A helical minibinder against a PknH-like extracellular domain

The surface covered by the binder was mostly one helical stretch of its target, a PknH-like extracellular domain-containing protein from Actinomycetes. That stretch ran from nonpolar side chains at one end, through a patch rich in alanine, to acidic residues at the other, with a loop alongside. All structures and outcomes described here were computed, and none was checked by experiment.

Target sequence: MRTATAGWAGAAVAVVLGACTSTVAGTASPGGPPDLETALSGELPGSRRVDAPPPPWQLCTTAPGTPAPRLDPALGEPVAAGHSSGEVTLHLYAWATSVPMVAAAILAQAEAEAPDCASAPPSPDAGPGGRVVRSVDDWAGSGWTGVRIRTEVPGPDASVRETRLVRSDEVVVLVVATGGDPVSRVVDDHLAAVADRLG

Starting binder sequence: FKRFERFVKKALKLLREAKNEDDKKAVLSIIARYFAPYKPDDGDDDFEEILEIFFDAYDELDDDDDIDELIDILEELIEILEKLD

Predicted complex (target, then binder):
């Protein structure tokens, strides 16, 4: 391994015809990482690309004195993409861990901590009634498994924020979506497309 | 303490499902990072004492016997967490 992959600095020899061999990316290519950027950036009909902010490192807000569920900092910098579909804004963040078991363990942290989101009192800074977590549940679909946290912001411009942390093999995806009632369907559609693009 | 109990139960399931030593070590490293903020210098209660034992054993992790020891420690941690519930 070490001798074969590290020596491909001369990838210019590689045929540029319809994508080079595994060395064009300039990395040692021992079963290269999944193409997260292509998978996250693909558009669905009726959606358009928008910018994604830095990922929220907390999955929800909890009561004072209760630590907020956080993403494992070992994940590092994600690949990110944003999409707007009707009245839903959706941000995707993806990581590929070194092995699938790492992704599973990181997800296990979120699964263990997410129930504390549902136990928190309504957030008073969200106006009348506050921000209310309506559901925290396990979710699976289109090859993904993980946790789903649905938060409502009541008021005249009531909205839903849905956060999902899911995995498939070594790929971890965080979804943050905001919008009206169709937000879950839009997230389902985008996650299915991401899974299809990853293969 | 219920979140810790839920996590350790899930992590132990992953350790038992792991197919090789490298995967088990990867899971153990995640467990160690998860509990690192709570690592005691001089543990006073059962929870702090078992975490201190976990980190002492984790620092010496090398082979399958060490992994088995860590699994035993994590099973005891679950028992302690269940009592704190």
């Amino acid at each position: 391994m070490r001798t074969a992959t590290a020596g491909w600095a001369g990838a210019a020899v590689a045929v540029v015809l319809g994508a080079c061999t595994s060395t064009v990316a300039g990395t040692a290519s021992p079963g290269g990482p999944p193409d997260l950027e292509t998978a996250l950036s693909g558009e669905l009909p009726g959606s358009r690309r928008v910018d994604a902010p830095p990922p929220p490192w907390q999955l929800c807000t909890t009561a004072p004195g209760t630590p907020a569920p956080r993403l494992d900092p070992a994940l590092g910098e994600p690949v990110a993409a944003g999409h707007s579909s009707g009245e839903v804004t959706l941000h995707l963040y993806a990581w590929a861990t070194s092995v699938p078991m790492v992704a599973a363990a990181i997800l296990a942290q979120a699964e263990a901590e997410a129930p504390d989101c549902a136990s928190a009192p309504p957030s008073p800074d969200a106006g009348p009634g506050g921000r209310v977590v309506r559901s925290v549940d396990d979710w699976a679909g289109s090859g993904w498994t993980g946790v789903r946290i649905r938060t409502e912001v009541p008021g005249p411009d009531a909205s839903v924020r849905e956060t999902r942390l899911v995995r498939s093999d070594e790929v971890v995806v965080l979804v943050v979506a905001t919008g009206g009632d169709p937000v879950s369907r839009v997230v389902d559609d985008h996650l299915a497309a991401v899974a299809d693009r990853l293969g | 303490f219920k979140r810790f109990e839920r996590f350790v139960k899930k992590a132990l399931k992953l350790l038992r499902e792991a197919k090789n030593e490298d995967d088990k070590k990867a899971v153990l490293s995640i467990i160690a990072r998860y509990f690192a903020p709570y690592k005691p210098d001089d543990g006073d209660d059962d929870f702090e004492e078992i975490l201190e034992i976990f980190f002492d054993a984790y620092d010496e992790l090398d082979d399958d016997d060490d992994i088995d020891e860590l699994i035993d420690i994590l099973e005891e941690l679950i028992e302690i967490l269940e009592k704190l519930d």

The binder presented two helices. Helix 1 laid R3, R6, F7, K10 and L14 along the target from D116 back to M101. Helix 2 contributed D23, V27, I30, R33 and Y34, reaching from M101 to E113 and the loop residue D72. Below, replaced residues are always the binder's, and the partners they touch are the target's.

The first candidate was D45→E, at a binder loop position with no steady contact with the target. It was predicted to perform worse than the running best, then the starting design. The longer glutamate found no steady partner either, so the contacts did not explain the loss.

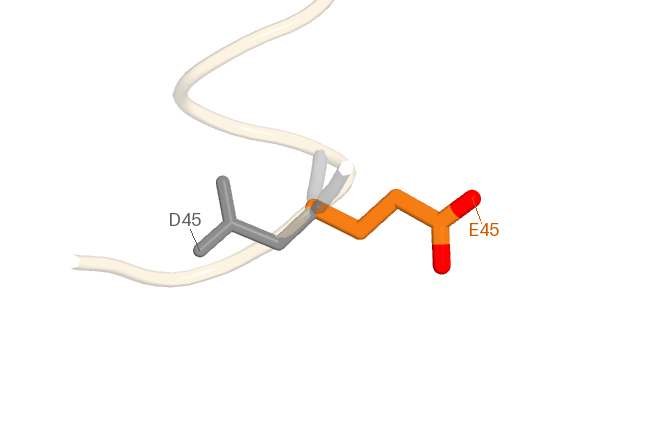
D45→E, with the old binder laid onto the new pose, the old side chain gray and the new one orange; target residues, blue in close-ups, are too distant to be drawn. Only one of the repeated predictions is pictured each time, with dashes for its possible hydrogen bonds; the text counts only contacts that most of the models share.

In F7→H/V27→M, the old phenylalanine had rested on A108 and Q109, and the valine on M101. The pair was likely a large setback. H7 touched Q109 and A112 and hydrogen-bonded to E113, M27 lay against A105, and the binder's Y34 lost its hold on Q109 and E113. The new hydrogen bond may have been poor compensation for disturbed packing, though neither replacement could be blamed alone.

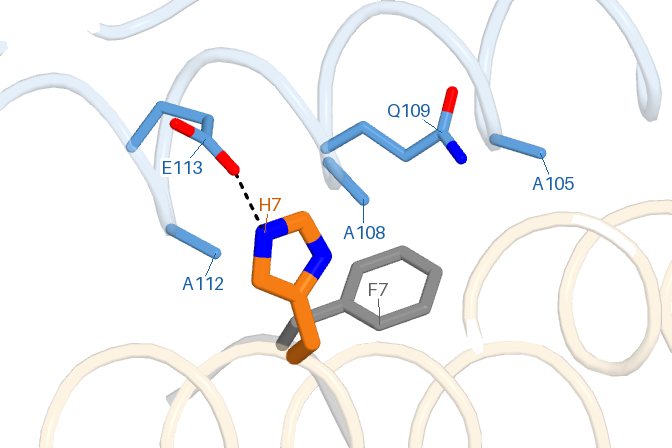
F7→H beside target residues A105, A108, Q109, A112 and E113.

L14→A/I30→M changed a leucine that covered M101, A104 and A105 and an isoleucine that met A105 and Q109. This variant was predicted to lose much of its affinity, and it could not be placed reliably on the target. Shrinking one nonpolar side chain while making another more flexible may have loosened both helices at once.

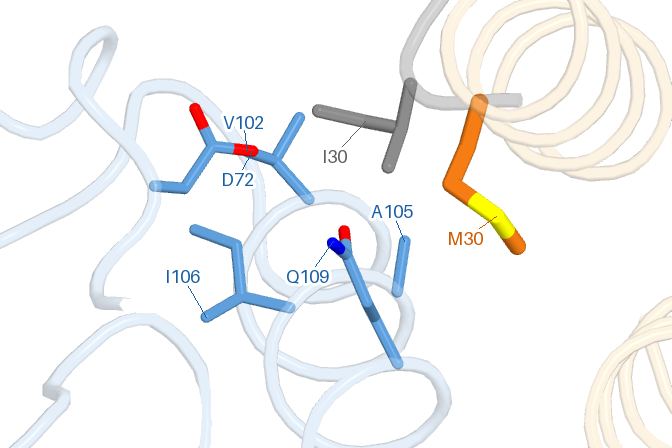
I30→M near target residues D72, V102, A105, I106 and Q109.

I30→N put a polar amide in place of the same isoleucine, the one against A105 and Q109. This form was expected to grip about as tightly as the running best and was not kept. N30 stayed on A105 and hydrogen-bonded to D72, which perhaps offset the lost nonpolar surface.

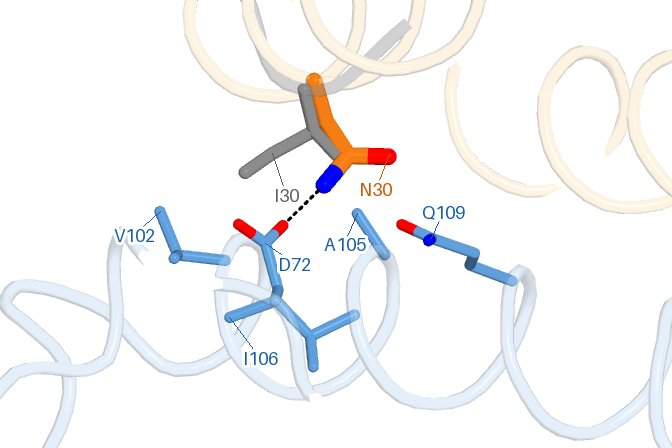
I30→N with D72, V102, A105, I106 and Q109 of the target.

R33→H removed an arginine that formed a salt bridge with D72 and leaned on A74. The computed effect on binding was neutral, and the arginine stayed. The shorter histidine only grazed those residues, suggesting that this salt bridge contributed little, as is common for charge pairs exposed to water.

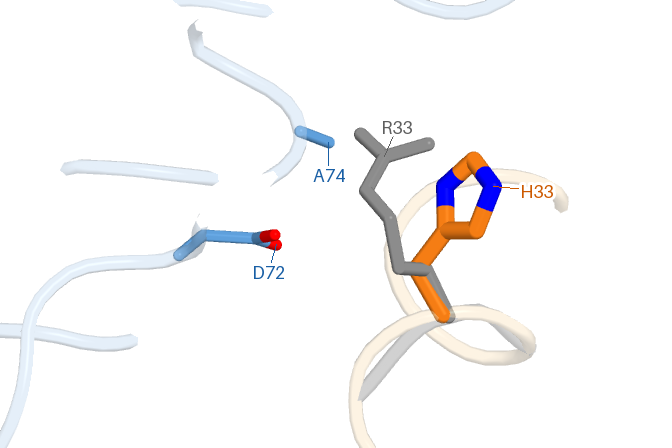
R33→H near target D72 and A74, with the old binder laid onto the new pose.

Y34→H replaced a tyrosine that lay against Q109 and E113 and hydrogen-bonded to E113. The variant was predicted to perform far worse than the running best. Yet H34 touched and hydrogen-bonded to both residues. Elsewhere on the binder, R3 traded its salt bridge with E113 for a hydrogen bond to that residue's backbone, and R33 reached P73. These shifts did not clearly account for so large a drop.

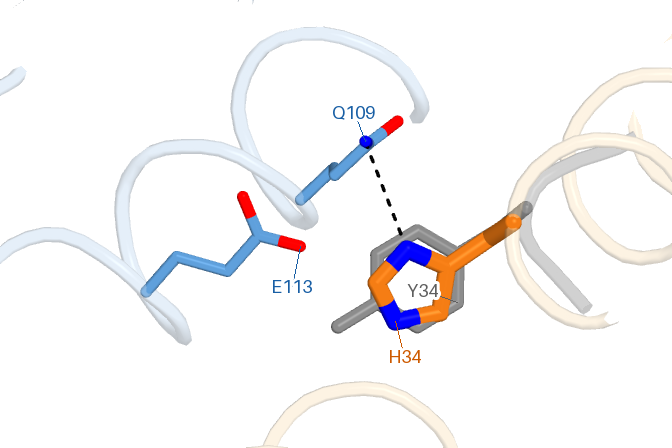
Y34→H beside target residues Q109 and E113.

I30→F/D85→N changed the isoleucine on A105 and Q109 together with the binder's C-terminal residue, which had no steady target contact. The pair was likely an improvement, and it became the running best. F30 retained both partners and added I106, while the binder's K10 picked up A112 and F7 left A108. N85 remained out of steady contact. A broad ring covering more nonpolar surface was the plausible cause, although the two replacements were not separated.

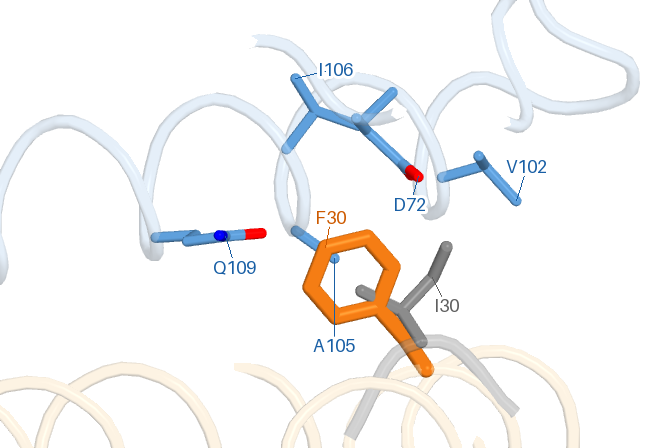
I30→F among target residues D72, V102, A105, I106 and Q109.

F7→V/D45→E combined a change to the ring resting on Q109 with another at the loop aspartate, which still lacked a steady partner. The modelled affinity fell sharply. V7 touched A112 instead, E45 found no lasting contact, and the binder's F30 lost I106 as R33 regained A74. Valine may have been too small to fill the ring's place, but D45→E had already been unfavorable alone and could have shared the blame.

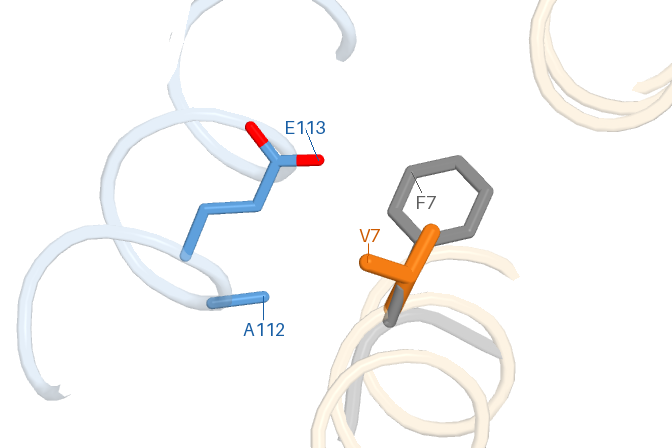
F7→V near target A112 and E113, with the old binder laid onto the new pose.

R6→H/F7→G altered neighbors on helix 1. R6 had hydrogen-bonded to the backbone of A112, lain against A112 and P115, and formed a salt bridge with D116, while F7 had rested on Q109. This form was expected to grip far less tightly, and no dependable bound arrangement emerged. Histidine lacks arginine's reach and steady charge, and glycine both removes the ring and tends to weaken helices, so either could have contributed.

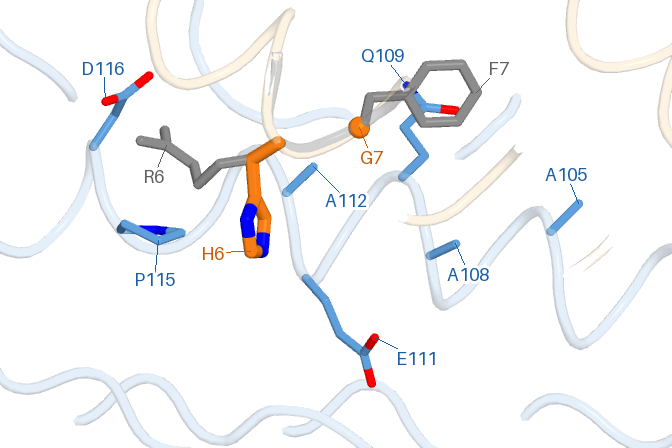
R6→H/F7→G laid onto the earlier design's pose, with target residues A105, A108, Q109, E111, A112, P115 and D116.

A26→I enlarged a helix 2 alanine that only brushed V102. The computed effect on binding was favorable, and the replacement joined F30 and N85 in the running best. I26 settled against both M101 and V102, probably burying nonpolar surface that alanine had been too short to cover. Elsewhere the binder's F7 gained A112, while L14 lost A105 and F30 lost Q109.

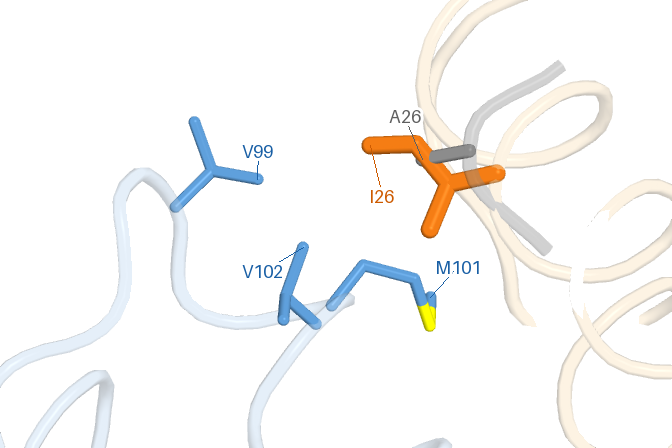
A26→I beside target residues V99, M101 and V102.

R3→Y replaced an arginine that hydrogen-bonded to the backbone of P67, touched P67 and E113, and formed salt bridges with E113 and D116. The variant was predicted to perform on par with the running best and was not adopted. Y3 lay against T66, P67 and E113 without those polar bonds. Ring packing on the loop seemed able to stand in for the charge pairing.

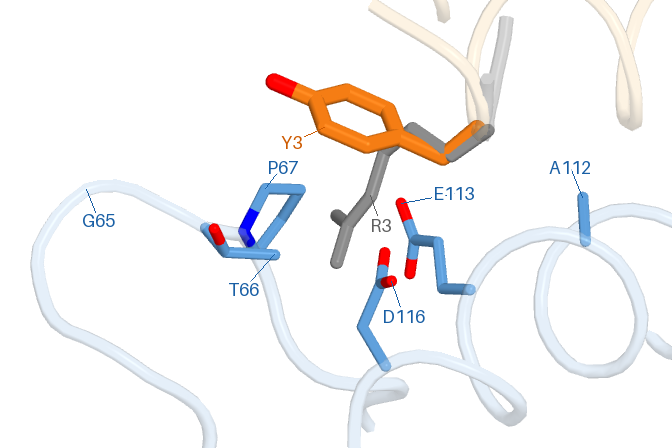
R3→Y with target residues G65, T66, P67, A112, E113 and D116.

L14→I/I26→F changed the leucine on M101 and A104 and the isoleucine on M101 and V102. Together they were likely a setback. I14 held only A104, whereas F26 retained both partners. The binder's F30 regained Q109, and F7 lost A112. Poorer coverage of M101 by the differently branched I14, or an awkward fit of the ring at 26, might have been responsible.

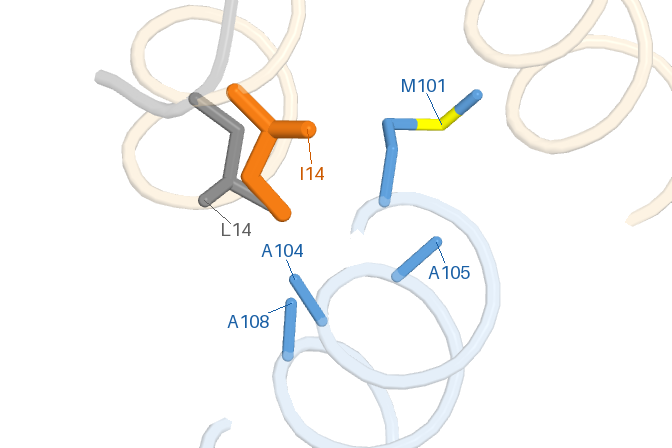
L14→I near target residues M101, A104, A105 and A108.

Y34→I removed the tyrosine that rested on Q109 and hydrogen-bonded to E113. The variant was predicted to keep about the same affinity, and Y34 was retained. I34 still touched Q109 but could offer no side-chain hydrogen bond, so the bond to E113 appeared dispensable. Since histidine had fared badly here in the starting design, nonpolar packing may have mattered more than polar bonding.

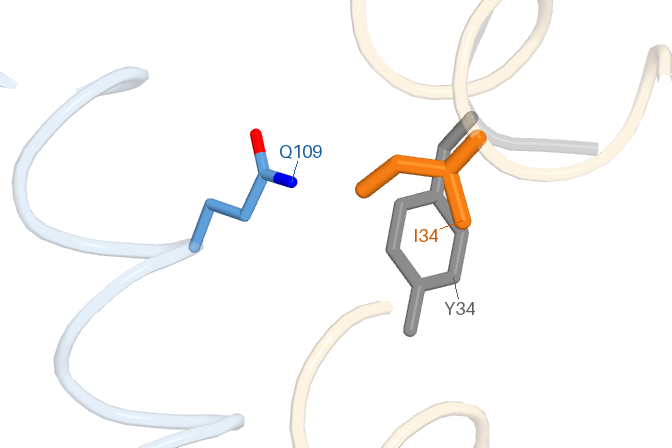
Y34→I beside target Q109, with the old binder laid onto the new pose.

K10→R exchanged a lysine that stretched over A108, E111 and A112 and formed a salt bridge with E111. This form was expected to grip just as tightly, leaving the running best unchanged. R10 preserved those contacts and added a salt bridge with D138. Either long, positive side chain apparently served, with no evident reward for the extra charge pair.

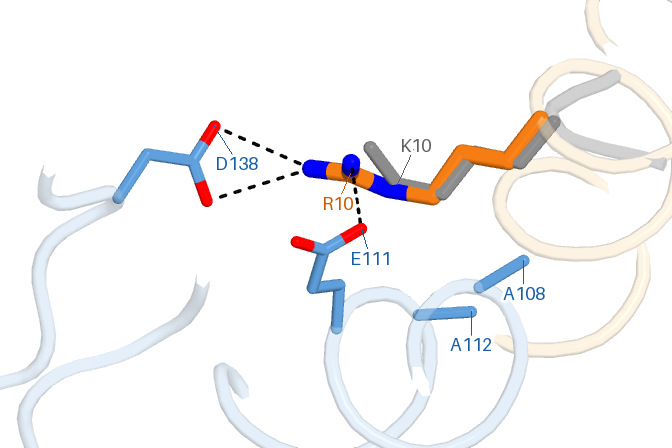
K10→R with target residues A108, E111, A112 and D138.

K10→E/I26→M reversed the charge of that lysine, the partner of E111, and replaced the isoleucine on M101 and V102. The computed effect on binding was strongly unfavorable. E10 held only A108 and brought its negative charge close to E111. M26 touched V102 but not M101, and the binder's L14 regained A105. Repulsion in place of a salt bridge was a reasonable suspect, though thinner packing at 26 could have added to the loss.

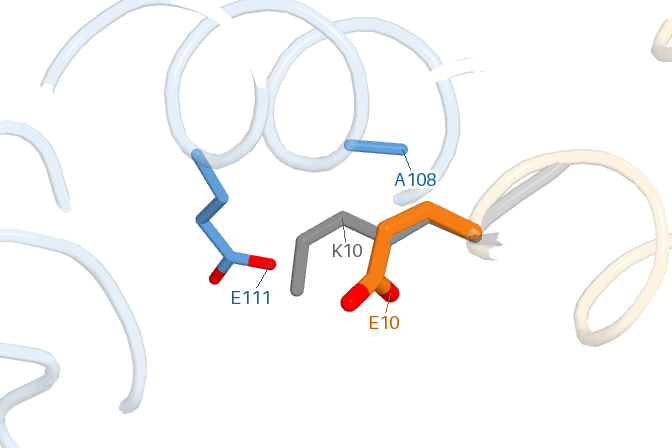
K10→E near target A108 and E111, with the old binder laid onto the new pose.

F30→M replaced the ring that by then covered V102, A105 and I106. The variant was predicted to perform worse than the running best. M30 reached only A105, suggesting that a slender, flexible chain could not cover this patch as the ring did. This supported a role for F30 in the earlier paired gain.

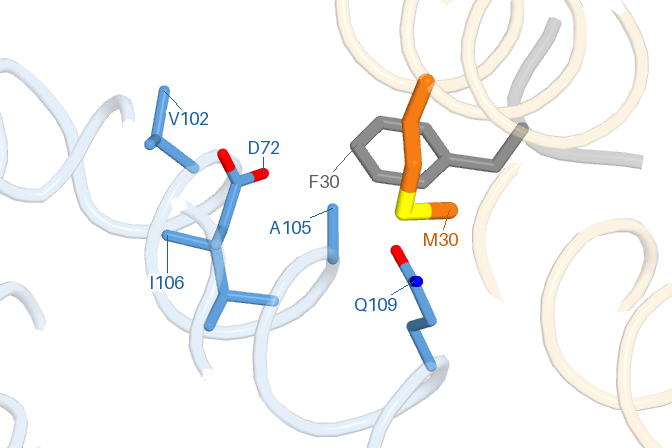
F30→M among target residues D72, V102, A105, I106 and Q109.

A18→I enlarged a binder loop alanine that lay just at the edge of M101. It was likely a setback, even though I18 made fuller contact with M101. The contacts did not explain this, but a branched side chain may have suited the loop's shape poorly.

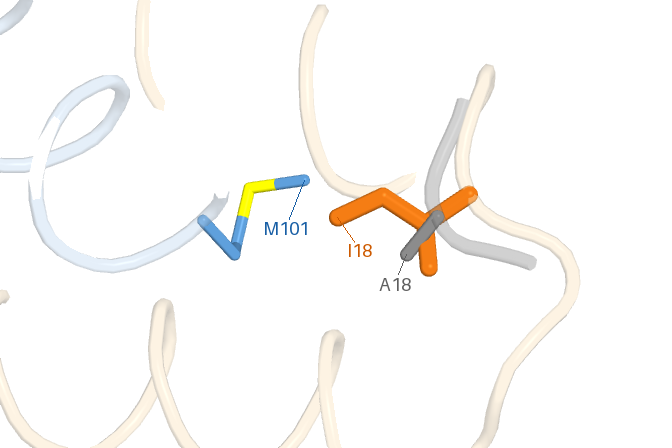
A18→I beside target residue M101.

F7→S/I26→W changed the phenylalanine on A108, Q109 and A112 and the isoleucine on M101 and V102. The variant was predicted to lose much of its affinity, and its position on the target was too uncertain to assign contacts. Serine could have left a gap while tryptophan crowded its site, but their effects could not be told apart.

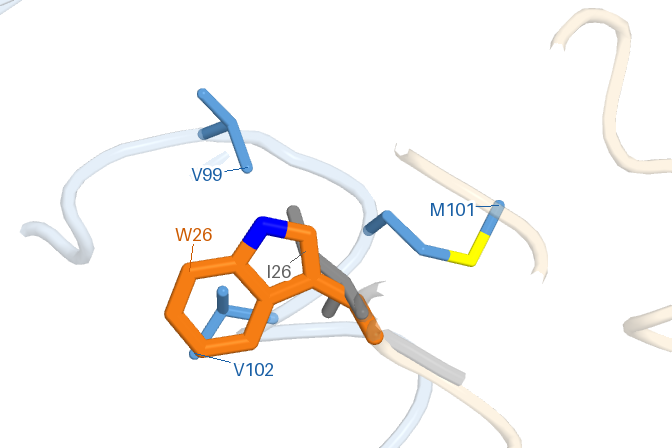
I26→W near target residues V99, M101 and V102.

The best design overall carried A26→I/I30→F/D85→N. It was predicted to bind far better than the starting design, with a confidently modelled interface.

Final binder sequence: FKRFERFVKKALKLLREAKNEDDKKIVLSFIARYFAPYKPDDGDDDFEEILEIFFDAYDELDDDDDIDELIDILEELIEILEKLN

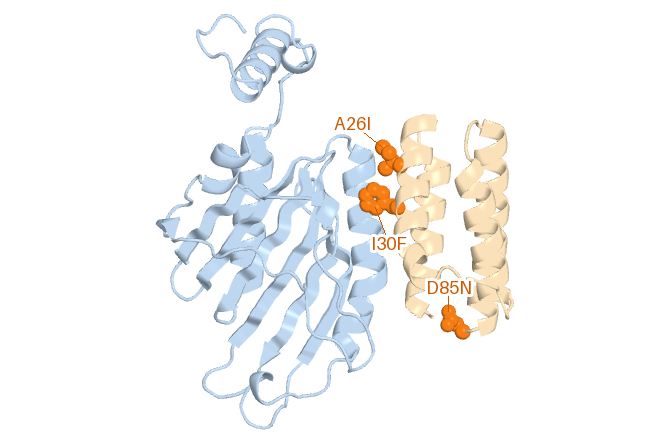
The whole final complex, with the target pale blue, the binder pale orange and the side chains that differ from the start as orange spheres.

The predictions favored close nonpolar coverage of the target helix from M101 to A112. On the binder, that meant isoleucine at 26 against M101 and V102, and phenylalanine at 30 across V102, A105 and I106, with D23 and V27 also bordering M101. They favored keeping L14 on M101 and A104, and F7 on A108, Q109 and A112. Every candidate that changed F7, L14 or I26 fared worse, although each carried a second replacement.

Toward the target's acidic end, the predictions favored a long, positive side chain at binder position 10, facing E111, and keeping R6 opposite D116, on evidence that partly came from paired replacements. Other polar contacts looked negotiable, since position 3 accepted tyrosine, 33 histidine and 34 isoleucine, each without gain. The predictions argued against a negative charge beside E111, small side chains at 7 or 14, methionine at 30, histidine at 34, and the loop replacements A18→I and D45→E. Added hydrogen bonds and salt bridges brought no predicted gain, whereas both advances came with larger nonpolar side chains on helix 2, facing the target between M101 and I106.